# Reshaping a nanobody around a tryptophan-centered site

One tryptophan dominates this site. Large, flat and mostly nonpolar, it was touched by two of the three binding loops in the starting complex. It belongs to a BspA family leucine-rich repeat surface protein from Enterocloster, and the sequence shown may be one domain of that protein. The binder is a nanobody. All the structures here were computed, and the effect of each sequence change was likewise inferred from how a structure prediction model rated the interface; nothing was measured.

Target sequence: MWSEMIVTLKPINIGALADWDTGNVTDMSSMFDGCSSLTDLNALINWDTSAVNNMKAMFNGISQLTDTSALNDWDILNTSNFTNMFLNCPSHPEFTKRPGTWDGNGTFIPSA

Starting nanobody: QVQLQESGGGLVQAGGSLRLSCAASGQSISTFIMGWFRQAPGKEREFVALISPKGRRTYYADSVQGRFTISRDNAETTVYLQMNSLKPEDTAVYYCAAIGLREYGGPALYDYWGQGTQVTVSS

Computed backbone of the complex, before any changes:
Amino acid sequence: MWSEMIVTLKPINIGALADWDTGNVTDMSSMFDGCSSLTDLNALINWDTSAVNNMKAMFNGISQLTDTSALNDWDILNTSNFTNMFLNCPSHPEFTKRPGTWDGNGTFIPSA
Amino acid sequence: QVQLQESGGGLVQAGGSLRLSCAASGQSISTFIMGWFRQAPGKEREFVALISPKGRRTYYADSVQGRFTISRDNAETTVYLQMNSLKPEDTAVYYCAAIGLREYGGPALYDYWGQGTQVTVSS
């Protein structure tokens, strides 16, 4: 079981994650799954995601997540699994560094 | 693996102060988010304070803001909670916790918890 502490984080607490060194992290699947009190992801804007290959269900079930623009400039070129990344979320980012579309289940589908 | 052991709890009169310590062993805590949580009898465990890995950002529950201070000494692998102006409502078992970030081998987040230390504030 991944961290039970993270699902109890409130919006003000997420700022504690802003300074993490993420540049070597390869698997961010389910990291914020069920963090239903979050309304934005601004604390994550400077995360280095260039090594991540798995983002499956990363933000699943965050029903109040109305602003995902902080993720627009994430480097997701190495990510191969976006399945349900924003399932049950009212918004998703518009990735600027990789062309693609979003399906109805919050999955990013990179362009061929 | 990280083991966390709290100390410094005890009985104190309302208005008094206590300083809790959380000693970490097994590895460095410099990359961990560290926190304090508490649980009163018959209640759910609640958030008290968090501190970022380098100590630059701290967050507090509204009920303790202005009275409690979290700090860390990464060289000594220790986290502290200074509790001032204590109230009977602060009576609880206090738990130290750490959230870590792994680079590979599964989902990135993991946590460790201490066994807790009792704080009792008499009126």
């Amino acid at each position: 079981m991944w961290s039970e502490m993270i699902v109890t984080l409130k919006p003000i607490n997420i700022g504690a994650l802003a300074d993490w060194d993420t540049g070597n992290v390869t698997d961010m699947s389910s990291m914020f799954d069920g963090c239903s009190s979050l309304t934005d992801l601004n604390a994550l804007i400077n995360w280095d995601t260039s090594a991540v290959n798995n983002m499956k269900a990363m933000f699943n079930g965050i029903s109040q997540l109305t602003d995902t623009s902080a993720l627009n400039d994430w480097d997701i070129l190495n990510t191969s699994n976006f399945t349900n990344m924003f399932l049950n979320c009212p918004s998703h980012p518009e990735f600027t560094k990789r062309p693609g579309t979003w399906d109805g289940n919050g999955t990013f589908i990179p362009s061929a | 693996q990280v083991q966390l052991q709290e100390s410094g709890g005890g009985l104190v009169q309302a208005g008094g102060s206590l300083r809790l310590s959380c000693a970490a062993s097994g590895q460095s805590i410099s990359t961990f988010i560290m926190g304090w949580f508490r649980q009163a009898p018959g209640k759910e465990r609640e958030f008290v304070a968090l501190i970022s890995p380098k100590g630059r950002r701290t967050y507090y529950a509204d009920s303790v803001q202005g009275r409690f201070t979290i700090s860390r000494d990464n060289a000594e692998t220790t986290v502290y909670l200074q509790m001032n102006s204590l109230k009977p409502e602060d009576t609880a078992v206090y738990y130290c916790a750490a959230i870590g970030l792994r680079e590979y081998g599964g989902p990135a987040l993991y946590d460790y918890w201490g066994q807790g230390t009792q704080v009792t504030v008499s009126s």

Residues are numbered sequentially along each chain. The tryptophan is target Trp20. In the starting model, binder Ile33 from the first loop (CDR1) and Ile99, Leu101 and Leu109 from the third (CDR3) lay against it. The second loop (CDR2) covered the neighboring stretch from Ile12 to Ala16. Each variant below was compared with the running best, the best design up to that point.

## CDR2 beside Asn13 and Ala16

The first variant carried phenylalanine in place of Leu50 and asparagine in place of Pro53, both in CDR2. It was superior by the score and became the running best. Leu50 had touched target Asn13; Phe50 also reached Met5 and Ala16. Pro53 had only grazed Ala16 and Trp20, whereas Asn53 made firm contact with Trp20. Broader contact may have outweighed the loss of hydrogen bonds at binder Tyr59 and Glu103, but the two substitutions came together and neither can be credited alone.

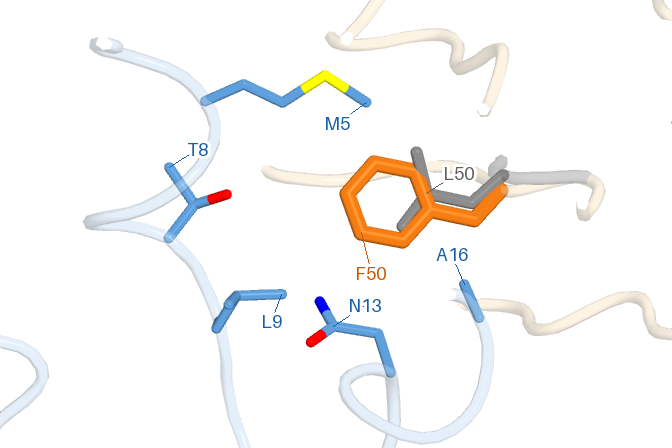
Phenylalanine in place of Leu50, with the old side chain gray, the new one orange and target residues blue, including Met5, Asn13 and Ala16. Only one of the repeated predictions is pictured each time, with dashes for its possible hydrogen bonds; the description keeps to bonds found in a majority of the models.

Next, leucine in place of Phe50 was combined with serine in place of Glu103 in CDR3. Computed binding stayed level, and the running best was kept. Leu50 touched only Ala16, giving up Met5 and Asn13. Ser103 stayed against Asn24, and its backbone formed hydrogen bonds with Thr26 that the running best lacked. These losses and gains may roughly have cancelled.

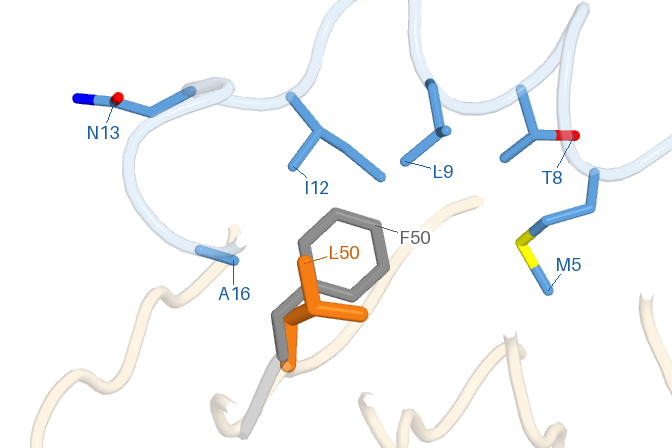
Leucine in place of Phe50, near target Met5, Ile12, Asn13 and Ala16.

## CDR3 from Trp20 to Asp27

A single substitution followed, glycine in place of Pro107. It made no real difference to the score, so the running best stood. Pro107 had only brushed Asp27 and Ser29, and Gly107 still brushed Ser29. A residue with so little contact probably had little to lose, even though glycine is more flexible.

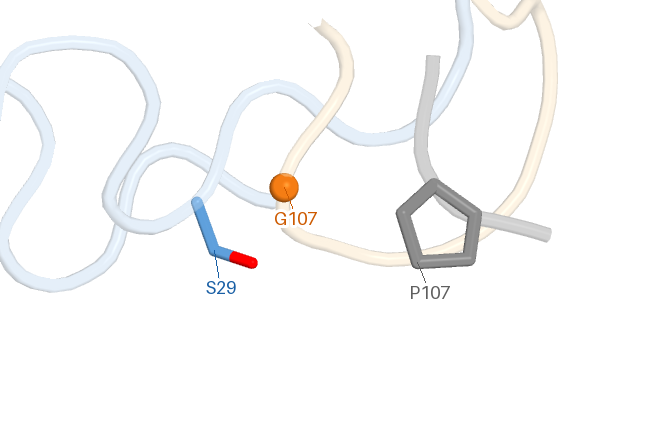
Glycine in place of Pro107, with the old binder laid onto the new pose, near target Ser29.

Another CDR3 variant had valine in place of Leu101 and aspartate in place of Gly106. It was far inferior by the score and was not carried forward. Leu101 had rested against Trp20, Thr22 and Val25, while Gly106 had lightly touched Asp27. The variant gave no reliable model, so its new contacts cannot be read. A second negative charge near Asp27 may have been unfavorable, but the shortened side chain at 101 could equally have mattered.

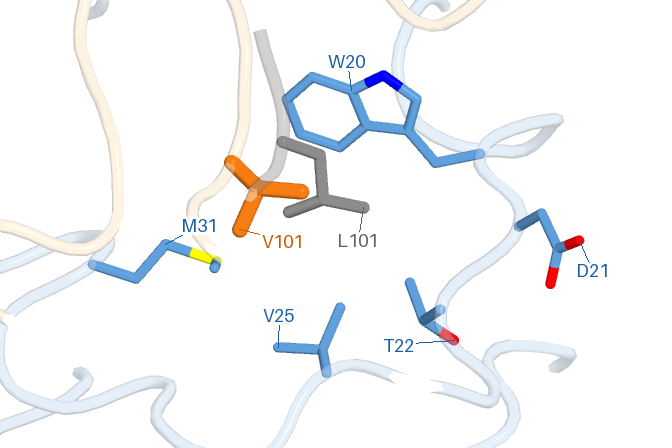
Valine in place of Leu101, near target Trp20, Thr22, Val25 and Met31.

Lysine in place of Asn53 and glutamine in place of Glu103 were then tried together. Computed binding went down sharply, leaving the running best unchanged. Asn53 had been in contact with Trp20 and Glu103 with Asn24, but again the predicted placement was too uncertain to interpret. The earlier contacts do not explain so large a drop, nor do they show which substitution caused it.

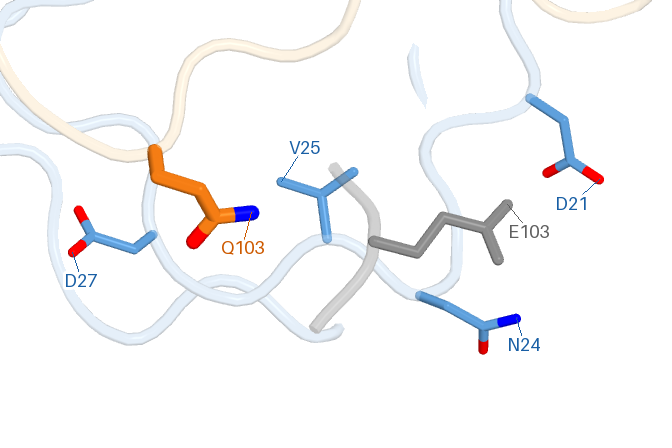
Glutamine in place of Glu103, with the variant laid onto the earlier design's pose, near target Asn24, Val25 and Asp27.

## CDR1 at Trp20 and Asp21

In CDR1, asparagine in place of Thr31 was tested alone. This variant was superior by the score and became the running best. Thr31 had offered only a backbone hydrogen bond to Trp20. Asn31 kept that bond, and its side chain added a hydrogen bond to the backbone of Asp21 as well as contact with that residue. The added polar side-chain interaction probably helped. Elsewhere, the side chain of Asn53 now formed a hydrogen bond to the backbone of Asp19, and Arg57 settled against Ala18.

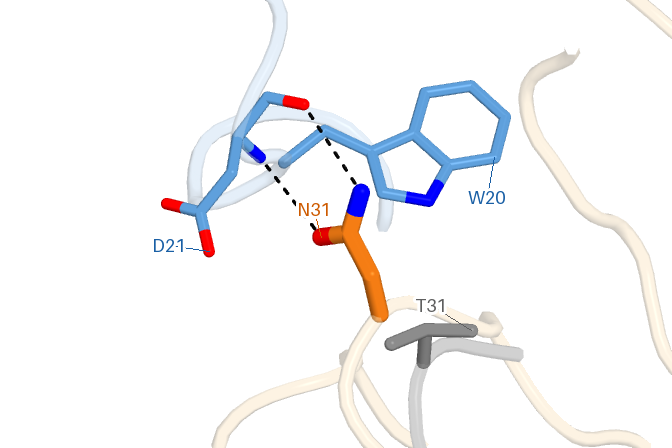
Asparagine in place of Thr31, near target Trp20 and Asp21.

## CDR3 between Trp20 and the Ser3 to Met5 strand end

The next variant paired isoleucine in place of Leu101 with tyrosine in place of Asp111. It proved far inferior by the score, and the running best remained. Asp111 had used its side chain for hydrogen bonds to Ser3 and to the backbone of Glu4 and Met5. Tyr111 instead lay against Trp2 and Met5, with one hydrogen bond to the backbone of Ile6. Ile101 kept Trp20 and Val25 but exchanged Thr22 for Met31. Losing the compact, charged aspartate may have been costly, though the pairing hides its share.

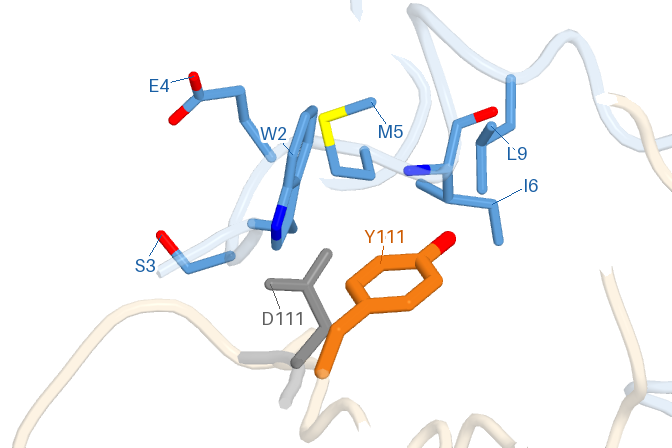
Tyrosine in place of Asp111, near target Ser3, Glu4, Met5 and Ile6.

Tyrosine in place of Asp111 appeared again, this time with valine in place of Ile99. Computed binding went down plainly, and the variant was set aside. Tyr111 now only skimmed Glu4 and Met5, without the hydrogen bonds of Asp111. Val99 held on to Trp20 but lost Met5, perhaps because valine is smaller than isoleucine. Either change could have contributed.

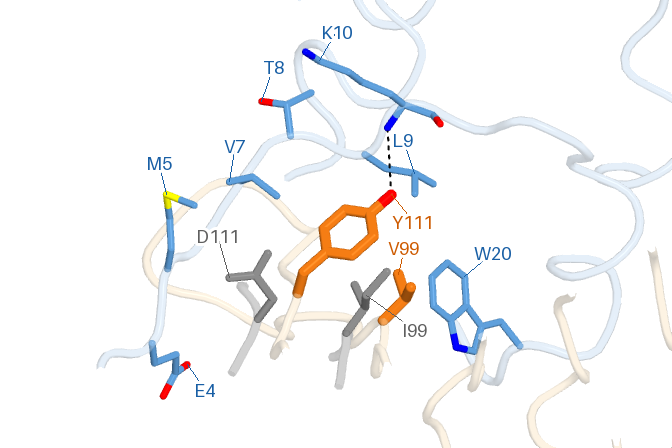
Tyrosine in place of Asp111 and valine in place of Ile99, near target Glu4, Met5 and Trp20.

A triple variant had arginine in place of Tyr59, valine in place of Ile99 and glutamine in place of Arg102. It was inferior by the score, so the running best did not change. Tyr59 had covered Asn13, Gly15 and Ala16 and formed a hydrogen bond to the backbone of Gly15; Arg59 kept only Asn13. Val99 retained Met5 and Trp20 and gained Ile6, while residue 102 stayed at the edge of Val25. Loss of the aromatic ring at 59 is a plausible cause, but not an isolated one.

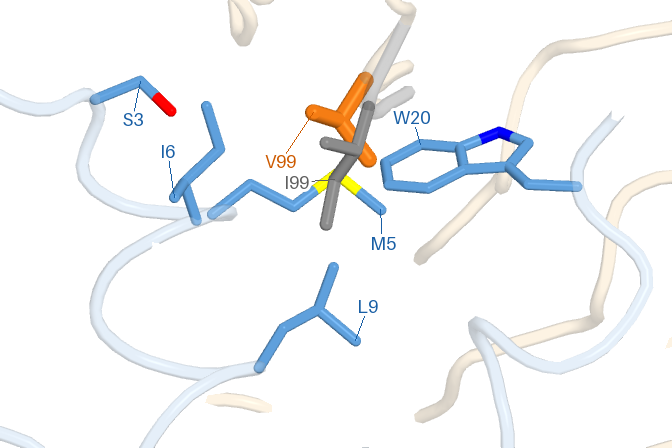
Valine in place of Ile99, near target Met5, Ile6 and Trp20.

Glutamate in place of Leu101 was examined on its own. The result was far inferior by the score, and the running best held. Leu101 had been in contact with Trp20, Thr22 and Val25; no trustworthy pose was predicted for Glu101. A negative charge probably suits this largely nonpolar contact poorly.

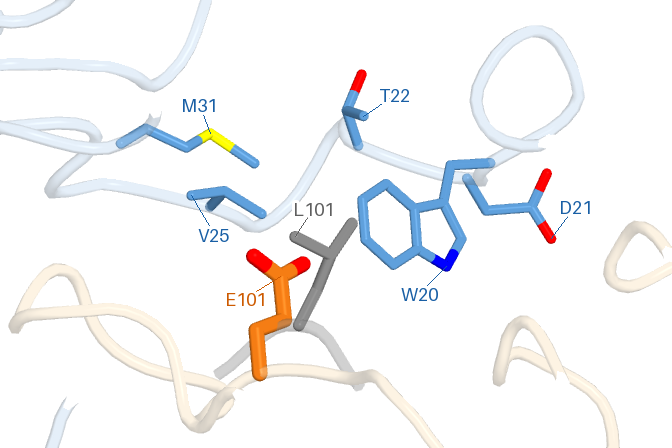
Glutamate in place of Leu101, with the variant laid onto the earlier design's pose, near target Trp20, Thr22 and Val25.

Three substitutions came next: leucine in place of Phe50, methionine in place of Ile99 and phenylalanine in place of Tyr104. Together they were superior by the score, and this variant became the running best. Leu50 kept Asn13 and Ala16 but gave up Met5. Met99 held Met5 and Trp20 and added Ile6, as its longer side chain might allow. Phe104 lost the hydrogen bonds and contact that Tyr104 had made with Asn24. The gain belongs to the set, not to any one member.

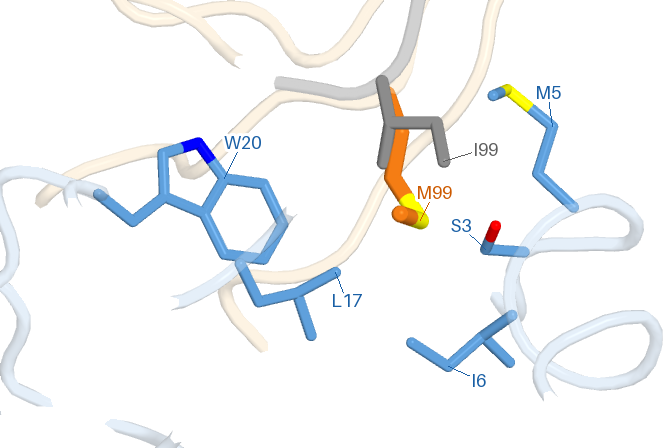
Methionine in place of Ile99, near target Met5, Ile6 and Trp20.

## CDR1 at Ala16, Leu17 and Trp20

Phenylalanine in place of Ile33 was a lone change in CDR1. Computed binding went down sharply, and the running best was retained. Phe33 touched the same three target residues as Ile33: Ala16, Leu17 and Trp20. Its neighbors moved, however. Leu50 exchanged Asn13 for Leu9, Ser52 lost Ala16, and Arg57 exchanged Ala18 for Gly15. The bulkier ring may have crowded a space that isoleucine filled well.

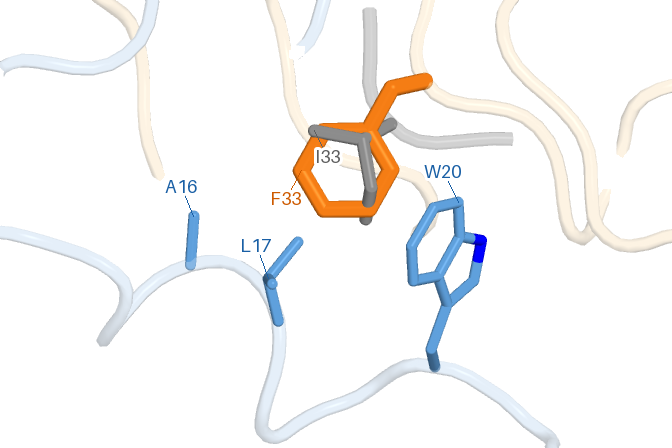
Phenylalanine in place of Ile33, near target Ala16, Leu17 and Trp20.

## The far end of CDR3

Phenylalanine in place of Ala108 was joined by asparagine in place of Asp111. The variant was far inferior by the score and was not adopted. The whole binder shifted on the target. Ala108 had paired with Asp27 through backbone hydrogen bonding; Phe108 instead lay among Leu9, Leu17, Trp20, Met31 and Phe32. Asn111 merely grazed Glu4, and Ala97 and Met99 both lost Met5. The large ring at 108 may have forced the shift, but the effect of Asn111 cannot be separated from it.

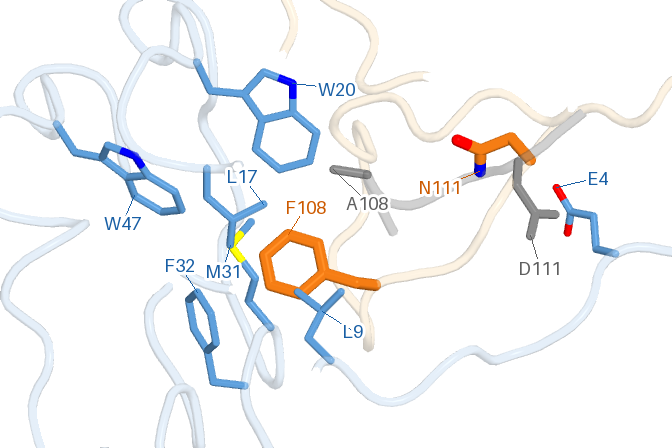
Phenylalanine in place of Ala108 and asparagine in place of Asp111, with the old binder laid onto the new pose, near target Glu4, Leu17, Trp20 and Met31.

Position 111 was then changed alone, with leucine in place of Asp111. It was inferior by the score, leaving the running best in place. Leu111 kept contact with Met5 but lost Ser3 and every hydrogen bond to Ser3, Glu4 and Met5. A nonpolar side chain cannot replace those bonds, which probably accounts for the drop despite new contacts elsewhere, such as Leu109 with Trp2.

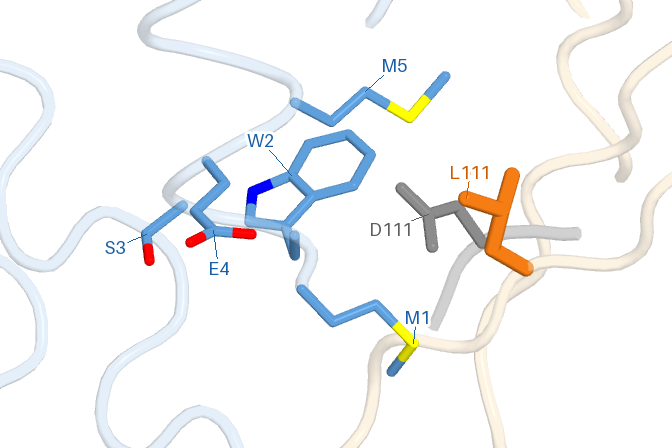
Leucine in place of Asp111, near target Ser3, Glu4 and Met5.

## Arg57, Leu101 and their surroundings

Another triple variant had methionine in place of Gly35, leucine in place of Arg57 and glutamine in place of Leu101. It was far inferior by the score, and the running best stayed put. Met35 gained contact with Met5. Leu57 lost both Ala18 and the salt bridge between Arg57 and Asp19, while Gln101 only skimmed Trp20, Asn24 and Val25. Ile33 also came away from Ala16 and Trp20. Loss of charge pairing at 57 may have contributed, but no single change can be blamed.

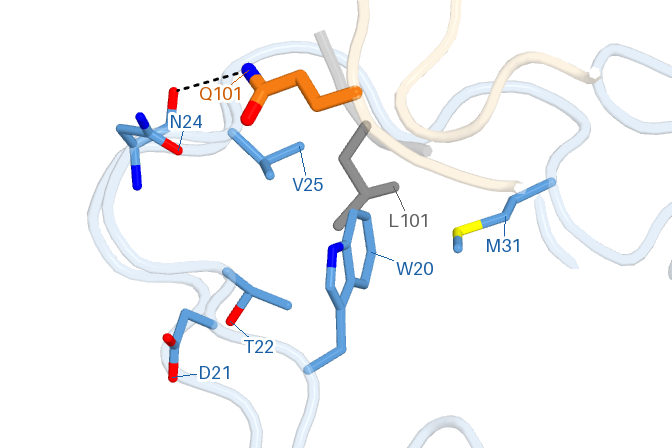
Glutamine in place of Leu101, near target Trp20, Asn24 and Val25.

Finally, glycine in place of Leu101 was tried by itself. Computed binding went down sharply, and the running best was unchanged. Leu101 had rested against Trp20 and Val25. Glycine has no side chain to fill that role, a likely reason for the fall, although the prediction gave no dependable pose to inspect.

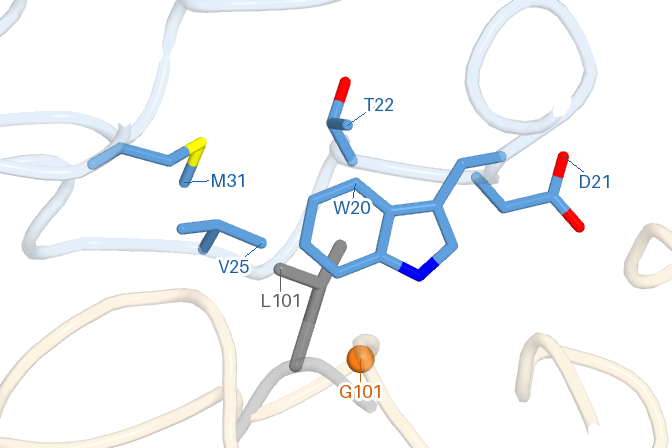
Glycine in place of Leu101, near target Trp20, Thr22 and Val25.

The overall best was therefore the variant that introduced Met99 and Phe104 and restored Leu50, built on the earlier Asn53 and Asn31. It was far superior to the starting design by the score, and its interface was predicted with confidence.

Final nanobody: QVQLQESGGGLVQAGGSLRLSCAASGQSISNFIMGWFRQAPGKEREFVALISNKGRRTYYADSVQGRFTISRDNAETTVYLQMNSLKPEDTAVYYCAAMGLREFGGPALYDYWGQGTQVTVSS

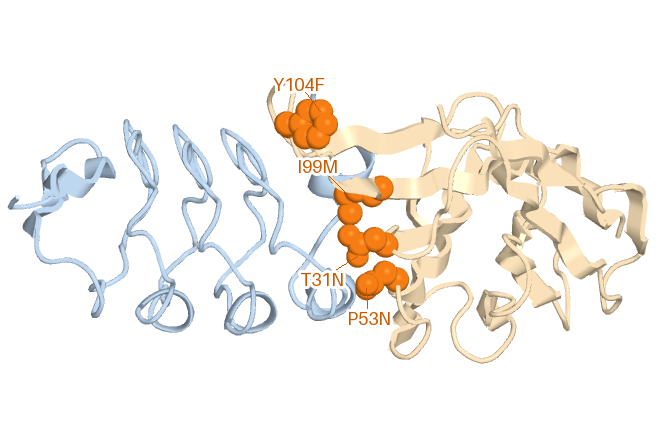
The whole final complex, with the target pale blue, the binder pale orange and the side chains that differ from the start shown as orange spheres.

## What this target wants from a binder

The predictions favored a nonpolar center around target Trp20. Leucine at binder position 101 was the clearest requirement: glycine and glutamate each failed alone, and valine, isoleucine and glutamine failed in combinations. Isoleucine suited 33, where phenylalanine was too much. Methionine at 99 belonged to a superior set, while valine there appeared only in inferior ones.

Around that center, polar groups mattered. Asparagine at 31 was favored for its bond to the backbone of Asp21, and aspartate at 111 for its bonds at Ser3, Glu4 and Met5. Leucine at 111 was inferior alone; tyrosine and asparagine there were tested only alongside other changes. In the final model, Lys54, Arg56 and Arg57 paired with the acidic Asp19 and Asp21, so keeping positive charge there is sensible, though only Arg57 was varied, and never alone.

Some positions remain less certain. Position 50 accepted leucine or phenylalanine, and 107 accepted glycine. Asparagine at 53 arrived in a superior pair, and lysine there in a poor one. Tyrosine at 59 and alanine at 108 are the cautious choices, since their replacements fared badly, but only in company. The predictions advise against charge or missing bulk at 101, extra bulk at 33, and loss of the aspartate at 111.